# Side-chain swaps in a nanobody modelled against bacteriohemerythrin

The target was bacteriohemerythrin, a bacterial member of the hemerythrin family of non-heme iron proteins. The site was a largely helical surface in the C-terminal half of the sequence shown.

Target sequence: MPVKFLWDLRYSVGDEVIDSQHRRLFDLGNEMQNIQLPEVARTIMNLYRHTREHFDTEEQHMKVIGYHELDQHRELHNGLISGLNSLIEKPVDSVAGLERLKKFVYDWIIDHILNHDKKYFEFSQEKIKRNVTISKEISQ

Starting nanobody (VHH) sequence: DVQLQASGGGSVQAGGSLRLSCVASQNILDLLEVGWYRQVPGSQRERVALIDLANTKYAGSVEGRFTISRDNAKNSIYLQMNNLKPEDSAVYYCRALNSNIYWGQGTQVTVSS

Co-folded model of the target and the binder:
Amino acid sequence: MPVKFLWDLRYSVGDEVIDSQHRRLFDLGNEMQNIQLPEVARTIMNLYRHTREHFDTEEQHMKVIGYHELDQHRELHNGLISGLNSLIEKPVDSVAGLERLKKFVYDWIIDHILNHDKKYFEFSQEKIKRNVTISKEISQ
Amino acid sequence: DVQLQASGGGSVQAGGSLRLSCVASQNILDLLEVGWYRQVPGSQRERVALIDLANTKYAGSVEGRFTISRDNAKNSIYLQMNNLKPEDSAVYYCRALNSNIYWGQGTQVTVSS
């Protein structure tokens, strides 16, 4: 049974660019949930391309802000990218394998956003709030 | 959480063989990647071998000598190490990846000349 990505505010990290890219991931994830074997290669390629762009954007933002868990976060990103690239090289060729892949992609995206991206966002927002407070104290 | 139990390390003479085992607490088919890393004191852990969604991959220094495999029914991954060399001496760690990274406890491999 296909699962469905349903966007709501729980997934928002409060950054317009990142949230837009996460919503695009949901759209690609939903597209993937409805495919059959002949469509796998193209769908995986589209997912790989968007995911790589999104991860690069996110990691650059983390670098600029000085996120202390950037290296660990990048390692998680590299794992998914490497796995998708392997599937481009040796595509899934069974219905059972495709159904496992659909479930894996769903679980990965949901867990990554809720447990890793939101943690980064909380760090980013706390740093922004600290900088604003310091500026107000200095100007007084 | 995925918990990993590694075993099978030991001491052997150069040219010998060892087989490492790692048992996972979660169905390994639900993991993006399972594999083996190794570490010599004072160095970073280096990748030795892995199985991802579609492929097996090896470090160049072990290709042709080491074989990674899995037994899905036992939730286990294995590293068969043949023609061992002194430079293969290290602590070996199994690693699993889904949306998180999990490490097993290390098992020491010592290869004497």
């Amino acid at each position: 049974m296909p699962v469905k990505f349903l966007w709501d505010l729980r997934y928002s990290v409060g950054d317009e660019v990142i949230d837009s890219q996460h919503r695009r991931l949901f759209d690609l994830g939903n597209e993937m949930q409805n495919i059959q074997l002949p469509e796998v290669a193209r769908t995986i390629m589209n997912l790989y391309r968007h995911t790589r762009e999104h991860f690069d954007t996110e990691e650059q933002h983390m670098k600029v802000i000085g996120y202390h868990e950037l290296d660990q976060h990048r390692e998680l990103h590299n794992g998914l990218i490497s796995g998708l690239n392997s599937l481009i090289e040796k595509p899934v060729d069974s219905v059972a394998g495709l159904e496992r892949l659909k479930k894996f992609v769903y679980d990965w995206i949901i867990d990554h956003i809720l447990n890793h991206d939101k943690k980064y966002f909380e760090f980013s927002q706390e740093k922004i709030k600290r900088n604003v407070t310091i500026s107000k104290e200095i100007s007084q | 959480d995925v918990q990993l139990q590694a075993s099978g390390g030991g001491s052997v003479q150069a040219g010998g063989s060892l087989r490492l085992s790692c048992v996972a607490s979660q169905n390994i088919l639900d993991l993006l990647e399972v594999g083996w890393y190794r570490q010599v004191p004072g160095s970073q852990r280096e990748r030795v071998a892995l199985i991802d969604l579609a492929n097996t991959k090896y470090a160049g220094s072990v290709e042709g000598r080491f074989t990674i495999s899995r037994d899905n029914a036992k939730n286990s991954i294995y590293l068969q190490m043949n023609n061992l060399k002194p430079e293969d001496s290290a602590v070996y760690y199994c690693r699993a990846l889904n949306s998180n990274i999990y490490w097993g406890q290390g098992t020491q491999v010592t290869v004497s000349s």

All structures and binding effects described here were predicted by computation, and none was measured in a laboratory. Residues were numbered sequentially along each chain, without an antibody numbering scheme.

At the start, the binder's CDR1 lay near target Gly79, Arg100 and Phe104, its CDR2 faced the stretch from Ser82 to Glu89, and its CDR3 reached from Glu75 across to Trp108, Asp111 and His116. Each trial applied one or two swaps to the binder and was compared with the working design, meaning the best one found up to that point.

## Trial 1

Once p.Asn55Val was made, the binder was predicted to grip the target more tightly than the starting design did. In CDR2, Asn55 had rested on target Ser86 and hydrogen-bonded to Glu89. Valine gave up that bond but packed against both Ser86 and Lys90. An exposed hydrogen bond competes with water, so nonpolar contact, perhaps with the lysine's aliphatic stem, may have been worth more. The variant became the working design.

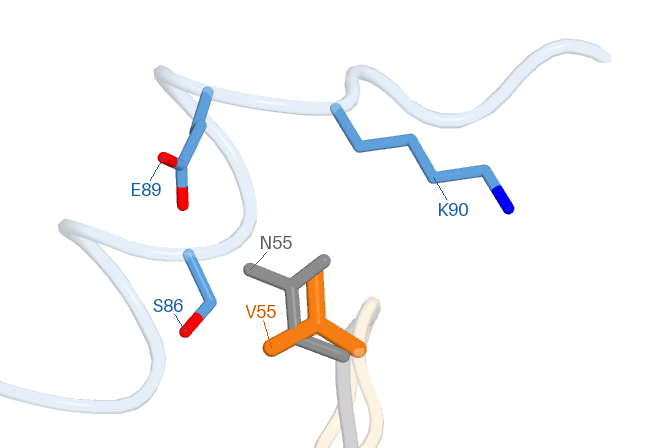
The p.Asn55Val swap beside target Ser86, Glu89 and Lys90, with the old side chain gray, the new one orange and target residues blue. Each close-up shows one of several predicted models, with close polar atoms joined by dashes; a bond that most other predictions lack is treated as absent in the text.

## Trial 2

For predicted binding, p.Ser99Tyr + p.Asn100Val was strongly detrimental. In CDR3, Ser99 had packed on target Trp108 and hydrogen-bonded to Asp111, while Asn100 had bonded to His116. Tyr99 lay against Asp111 and His116 but kept only its backbone bond to the latter, and Val100 merely grazed Leu76 and His116. Binder Asn98 also lost its backbone bond to Trp108. The pair appeared to dismantle a polar network suited to small side chains, and it was discarded.

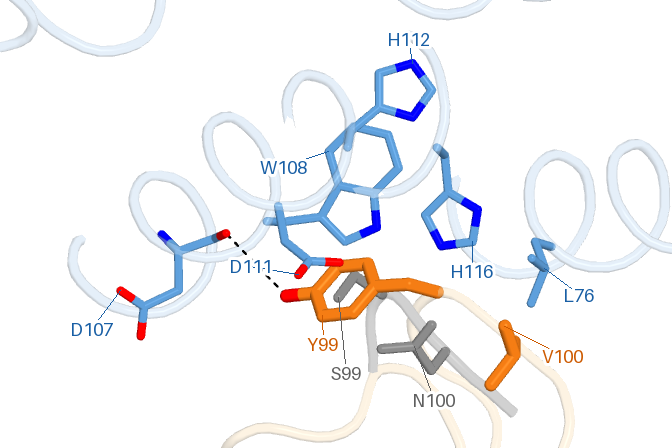
The p.Ser99Tyr + p.Asn100Val swaps near target Leu76, Trp108, Asp111 and His116.

## Trial 3

The pair p.Val34Ile + p.Ala54Gly weakened predicted affinity for the target. Neither valine nor isoleucine made lasting target contact from CDR1 position 34. In CDR2, Ala54 had packed on target Ser86 and Leu87, whereas glycine only brushed Lys90. Binder Asp52 gained hydrogen bonds to Ser82 and Ser86, apparently without making up the loss. Neither swap was kept.

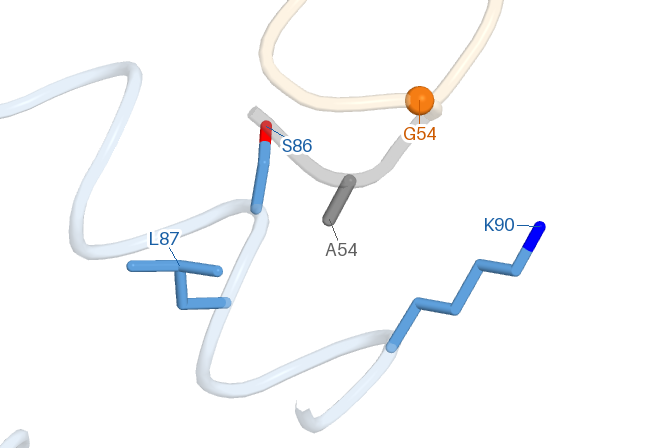
The p.Ala54Gly swap near target Ser86, Leu87 and Lys90.

## Trial 4

With p.Ala54Gly alone, computed affinity was compromised. Packing on target Ser86 and Leu87 again disappeared, and binder Asp52 gained the same bonds. The glycine was therefore enough to account for the previous result, probably because it removed a useful methyl group and made the loop more flexible. Ala54 was retained.

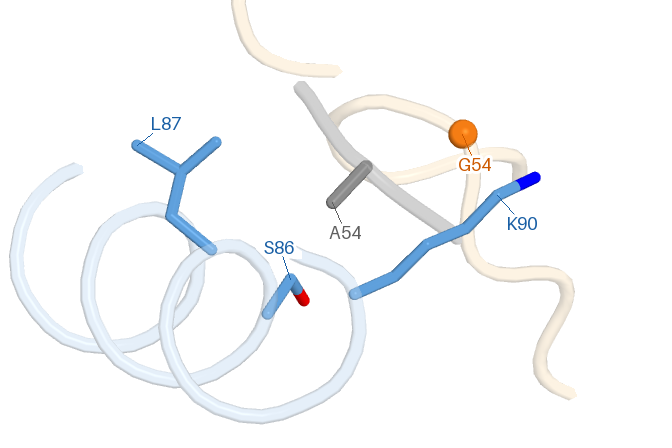
The single p.Ala54Gly swap with target Ser86, Leu87 and Lys90.

## Trial 5

When the binder took on p.Leu53Lys + p.Leu97Gly, its modelled engagement with the target was severely impaired. Leu53 in CDR2 had covered target Gly83, Leu87 and Phe104, and Leu97 in CDR3 had rested on Gly79. The variant could not be placed reliably on the target, so its contacts were unknown. Putting a charge on a hydrophobic patch and removing a packing side chain were both plausible causes. The pair was rejected.

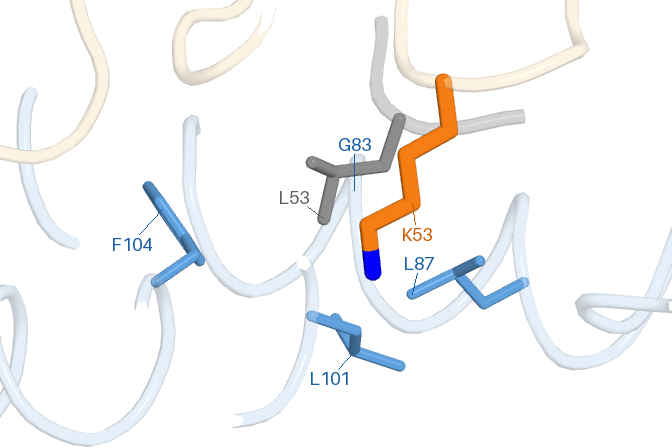
The p.Leu53Lys swap near target Gly83, Leu87, Leu101 and Phe104, with the variant laid onto the earlier design's pose.

## Trial 6

Once p.Asn98Ile was made, the binder was expected to hold the target far more loosely than the working design did. This CDR3 position kept its backbone hydrogen bond to target Trp108, although neighbouring binder Ser99 stopped packing on that residue. The contacts explained little of so large an effect. A β-branched side chain may have fitted the loop's shape poorly, and Asn98 stayed.

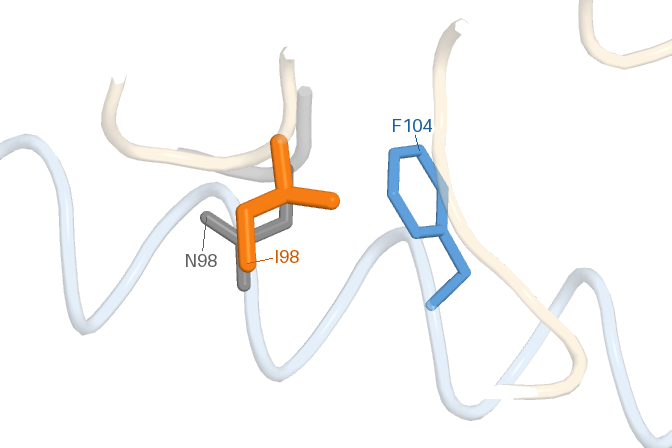
The p.Asn98Ile swap near target Phe104.

## Trial 7

The combination p.Asp52Asn + p.Ala54Leu was highly detrimental to predicted binding. In CDR2, residue 52 exchanged its hydrogen bond to target Ser86 for one to the Gly79 backbone, and residue 54 left Ser86 and Leu87 for Val92. Binder Leu29 and Asp30 gained polar contacts with target Arg100, while Ser99 came off Trp108. Loss of the charge or addition of bulk may have unseated CDR2, but the trial could not distinguish them. Both swaps were dropped.

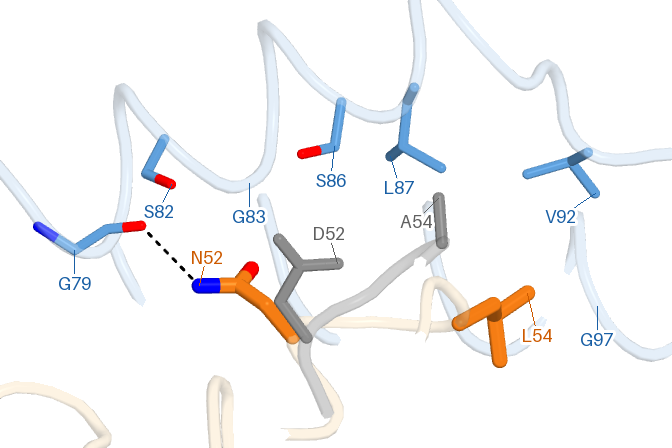
The p.Asp52Asn + p.Ala54Leu swaps among target Gly79, Ser86, Leu87 and Val92.

## Trial 8

Introducing p.Leu53Asn + p.Val55His greatly weakened modelled affinity. Asn53 bonded to the backbone of target Ser86 and Lys90 in place of leucine's packing on Gly83, Leu87 and Phe104. His55 bonded to Glu89 but lost valine's packing on Ser86 and Lys90. Elsewhere, polar contacts were both gained and lost, and binder Ala54 left Leu87. New hydrogen bonds seemed a poor substitute for nonpolar contact here, and the working design was unchanged.

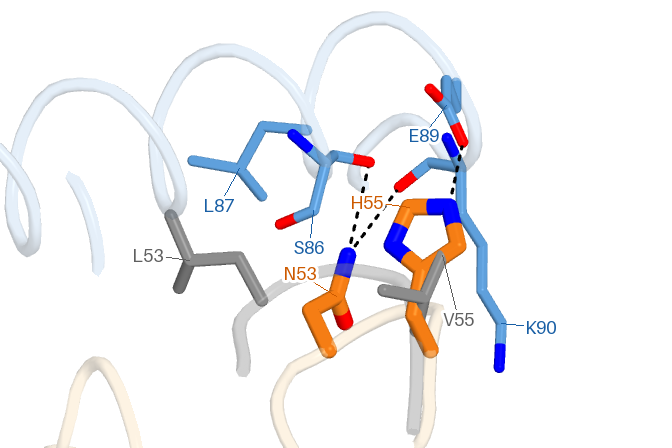
The p.Leu53Asn + p.Val55His swaps near target Ser86, Leu87, Glu89 and Lys90, with the old binder laid onto the new pose.

## Trial 9

For p.Leu29Met + p.Ser99Asp, predicted affinity was compromised. In CDR1, Met29 packed on target Arg100 as leucine had. Asp99, however, replaced serine's hydrogen bond to target Asp111 with a close approach of two negative charges, and it lost the Trp108 contact. Binder Asn100 switched its bond from His116 to Gln72. Repulsion was the likelier cause, although neither swap was tested alone. The pair was not adopted.

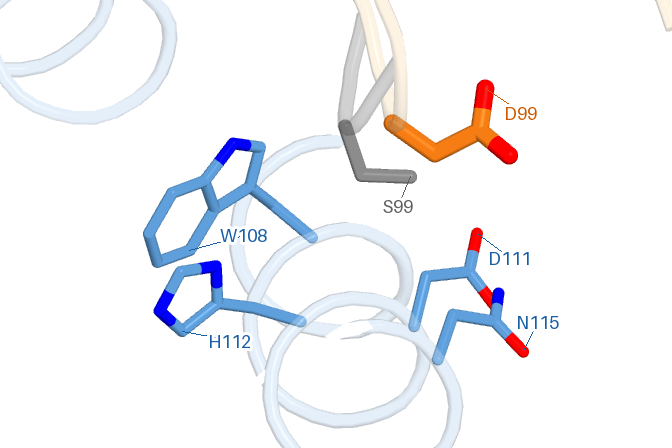
The p.Ser99Asp swap near target Trp108, Asp111, His112 and Asn115.

## Trial 10

When the binder acquired p.Leu53His + p.Ile101Arg, its expected engagement was greatly impaired. His53 lay on target Ser82, Gly83 and Ser86, away from Leu87 and Phe104. In CDR3, Ile101 had packed on Glu75 and Leu76. Arginine kept the Leu76 contact, formed a salt bridge with Glu75 and bonded to the Gln72 backbone. The whole binder shifted, rearranging its CDR1 contacts. The added polar interactions apparently could not offset this and the lost hydrophobic packing, and the variant was set aside.

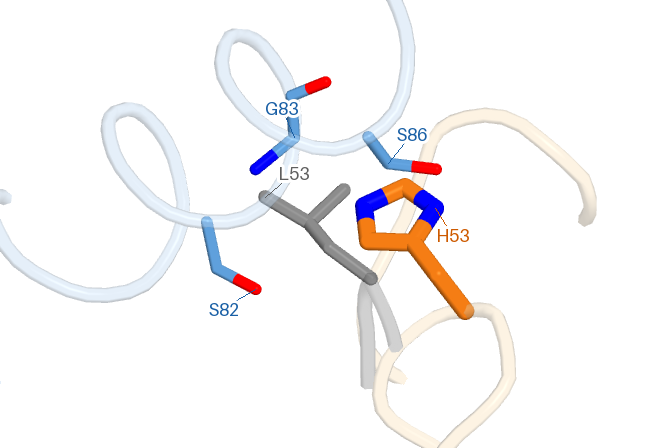
The p.Leu53His swap near target Ser82, Gly83 and Ser86, with the old binder laid onto the new pose.

## Trial 11

With p.Leu97Ile in place, the binder was predicted to grip more loosely than the working design. Leucine had packed on target Gly79, whereas its isomer made no persistent contact. Glycine leaves a helix surface open to a side chain that can reach it, and isoleucine, which branches nearer the backbone, probably fell short. The swap was not kept.

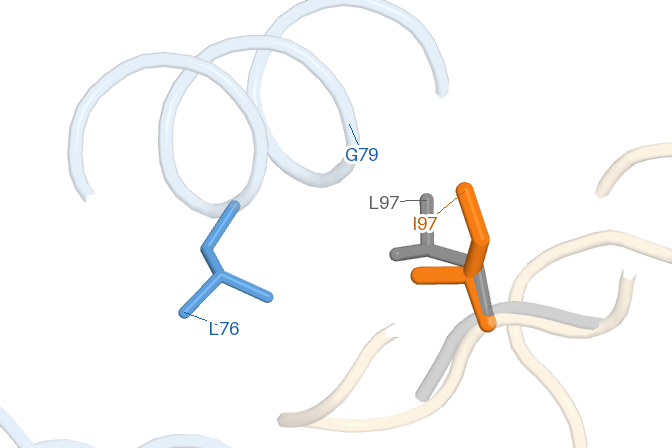
The p.Leu97Ile swap near target Leu76 and Gly79.

## Trial 12

For computed binding, p.Leu53Tyr + p.Asn98Phe was markedly detrimental. Tyr53 touched target Ser86 and Leu87 but not Gly83 or Phe104. Phe98 kept the backbone bond to Trp108 and added packing on Phe104, Asp107 and Trp108. Despite further gains elsewhere, binder Asp52 lost its bond to Ser86, and Ala54 came off Ser86 and Leu87. Either ring could have disturbed the fit, and both were discarded.

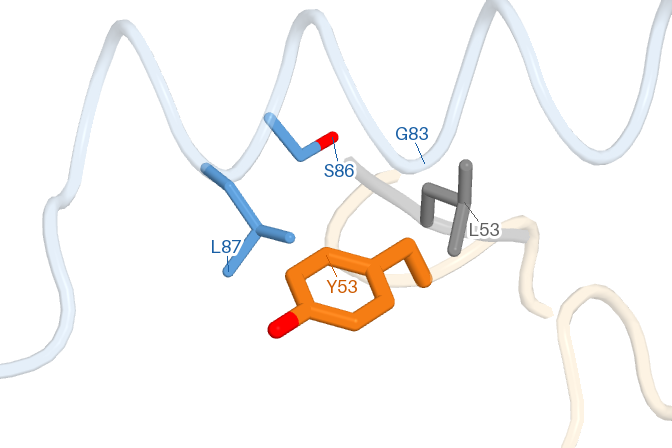
The p.Leu53Tyr swap near target Gly83, Ser86 and Leu87, with the old binder laid onto the new pose.

## Trial 13

The p.Asp30Glu swap left predicted affinity essentially as it was. In the working design, this CDR1 residue only skimmed target Phe104, and glutamate did the same. Lengthening a peripheral side chain without altering its charge seemed to matter little, and Asp30 remained.

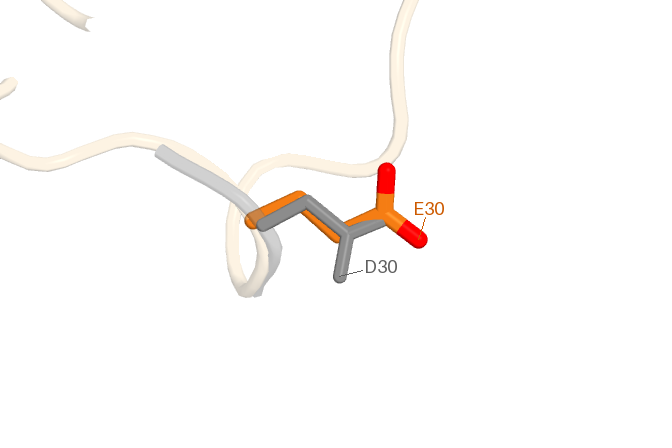
The p.Asp30Glu swap, with no target residue close enough to be drawn.

## Trial 14

With p.Asp52Glu + p.Leu53Trp, predicted affinity was improved. Asp52 had bonded only to target Ser86, whereas the longer glutamate bonded to Ser82 and Ser86 and packed along both serines and Gly83. Trp53 preserved leucine's contacts with Gly83, Leu87 and Phe104 and extended them to Leu101. Binder Ala54 moved from Ser86 and Leu87 to Lys90, and Val55 gained Glu89.

Unlike asparagine, histidine or tyrosine at position 53, the broad indole kept the whole hydrophobic patch covered. That plausibly helped, although credit could not be divided between the swaps. Both entered the working design.

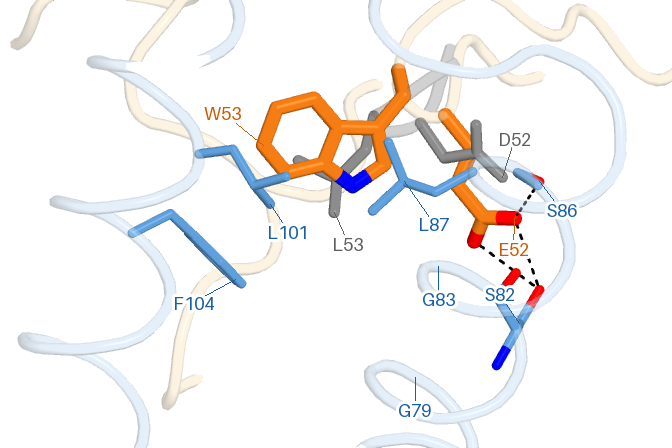
The p.Asp52Glu + p.Leu53Trp swaps against target Ser82, Gly83, Ser86, Leu87, Leu101 and Phe104.

## Trial 15

When the binder took on p.Glu33Gln + p.Leu97Met, its modelled engagement was enhanced. In CDR1, Glu33 had made no stable target contact, and glutamine lightly touched Gly79 and Ser82. Met97 kept leucine's contact with Gly79 and also reached Leu76, as suited a long, flexible chain. Binder Glu52 gained a bond to the target's Gly83 backbone. The extra packing, the removal of a charge, or both may have contributed, and the pair was carried forward.

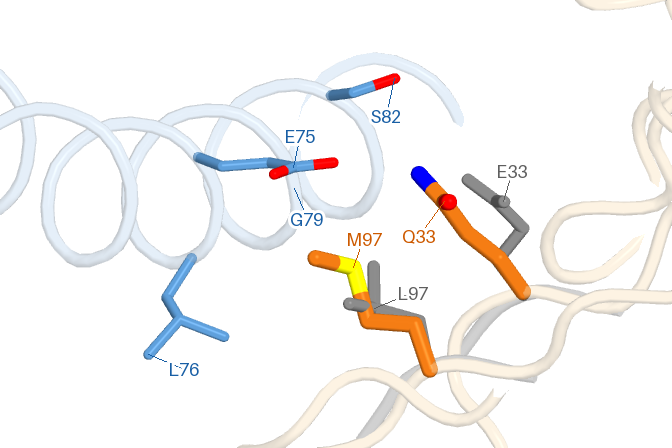
The p.Glu33Gln + p.Leu97Met swaps near target Glu75, Leu76, Gly79 and Ser82.

## Final design and site preferences

The best design overall carried p.Glu33Gln + p.Asp52Glu + p.Leu53Trp + p.Asn55Val + p.Leu97Met. It was predicted to bind far better than the starting nanobody, and its interface was modelled with confidence.

Final sequence: DVQLQASGGGSVQAGGSLRLSCVASQNILDLLQVGWYRQVPGSQRERVALIEWAVTKYAGSVEGRFTISRDNAKNSIYLQMNNLKPEDSAVYYCRAMNSNIYWGQGTQVTVSS

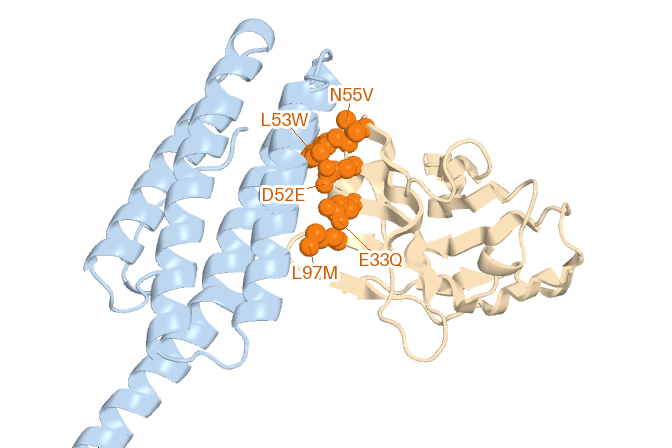
The final complex, with the target pale blue, the binder pale orange and side chains that differ from the start shown as orange spheres.

In CDR2, the predictions favored a large hydrophobic side chain at binder position 53, covering target Gly83, Leu87, Leu101 and Phe104, together with a glutamate at 52 reaching Ser82 and Ser86. They also favored alanine at 54 and a compact nonpolar residue at 55 against Ser86 and Lys90.

In CDR3, they favored a nonpolar side chain at 97 with the reach to cover target Leu76 and Gly79, asparagine at 98, and small, uncharged polar residues at 99 and 100 to bond with Asp111 and His116. Binder Leu29, Leu32 and Ile101 supplied further packing, while Lys57 bonded to target Ser82 and Arg95 paired with Glu75, although none of these was tested alone.

The single swaps that the predictions disfavored were glycine at 54 and isoleucine at 97 or 98. Paired swaps also suggested avoiding lysine, asparagine, histidine or tyrosine at 53, leucine at 54, and bulk or negative charge at 99. Added hydrogen bonds and salt bridges did not rescue predicted binding in variants that had uncovered the target's hydrophobic patch.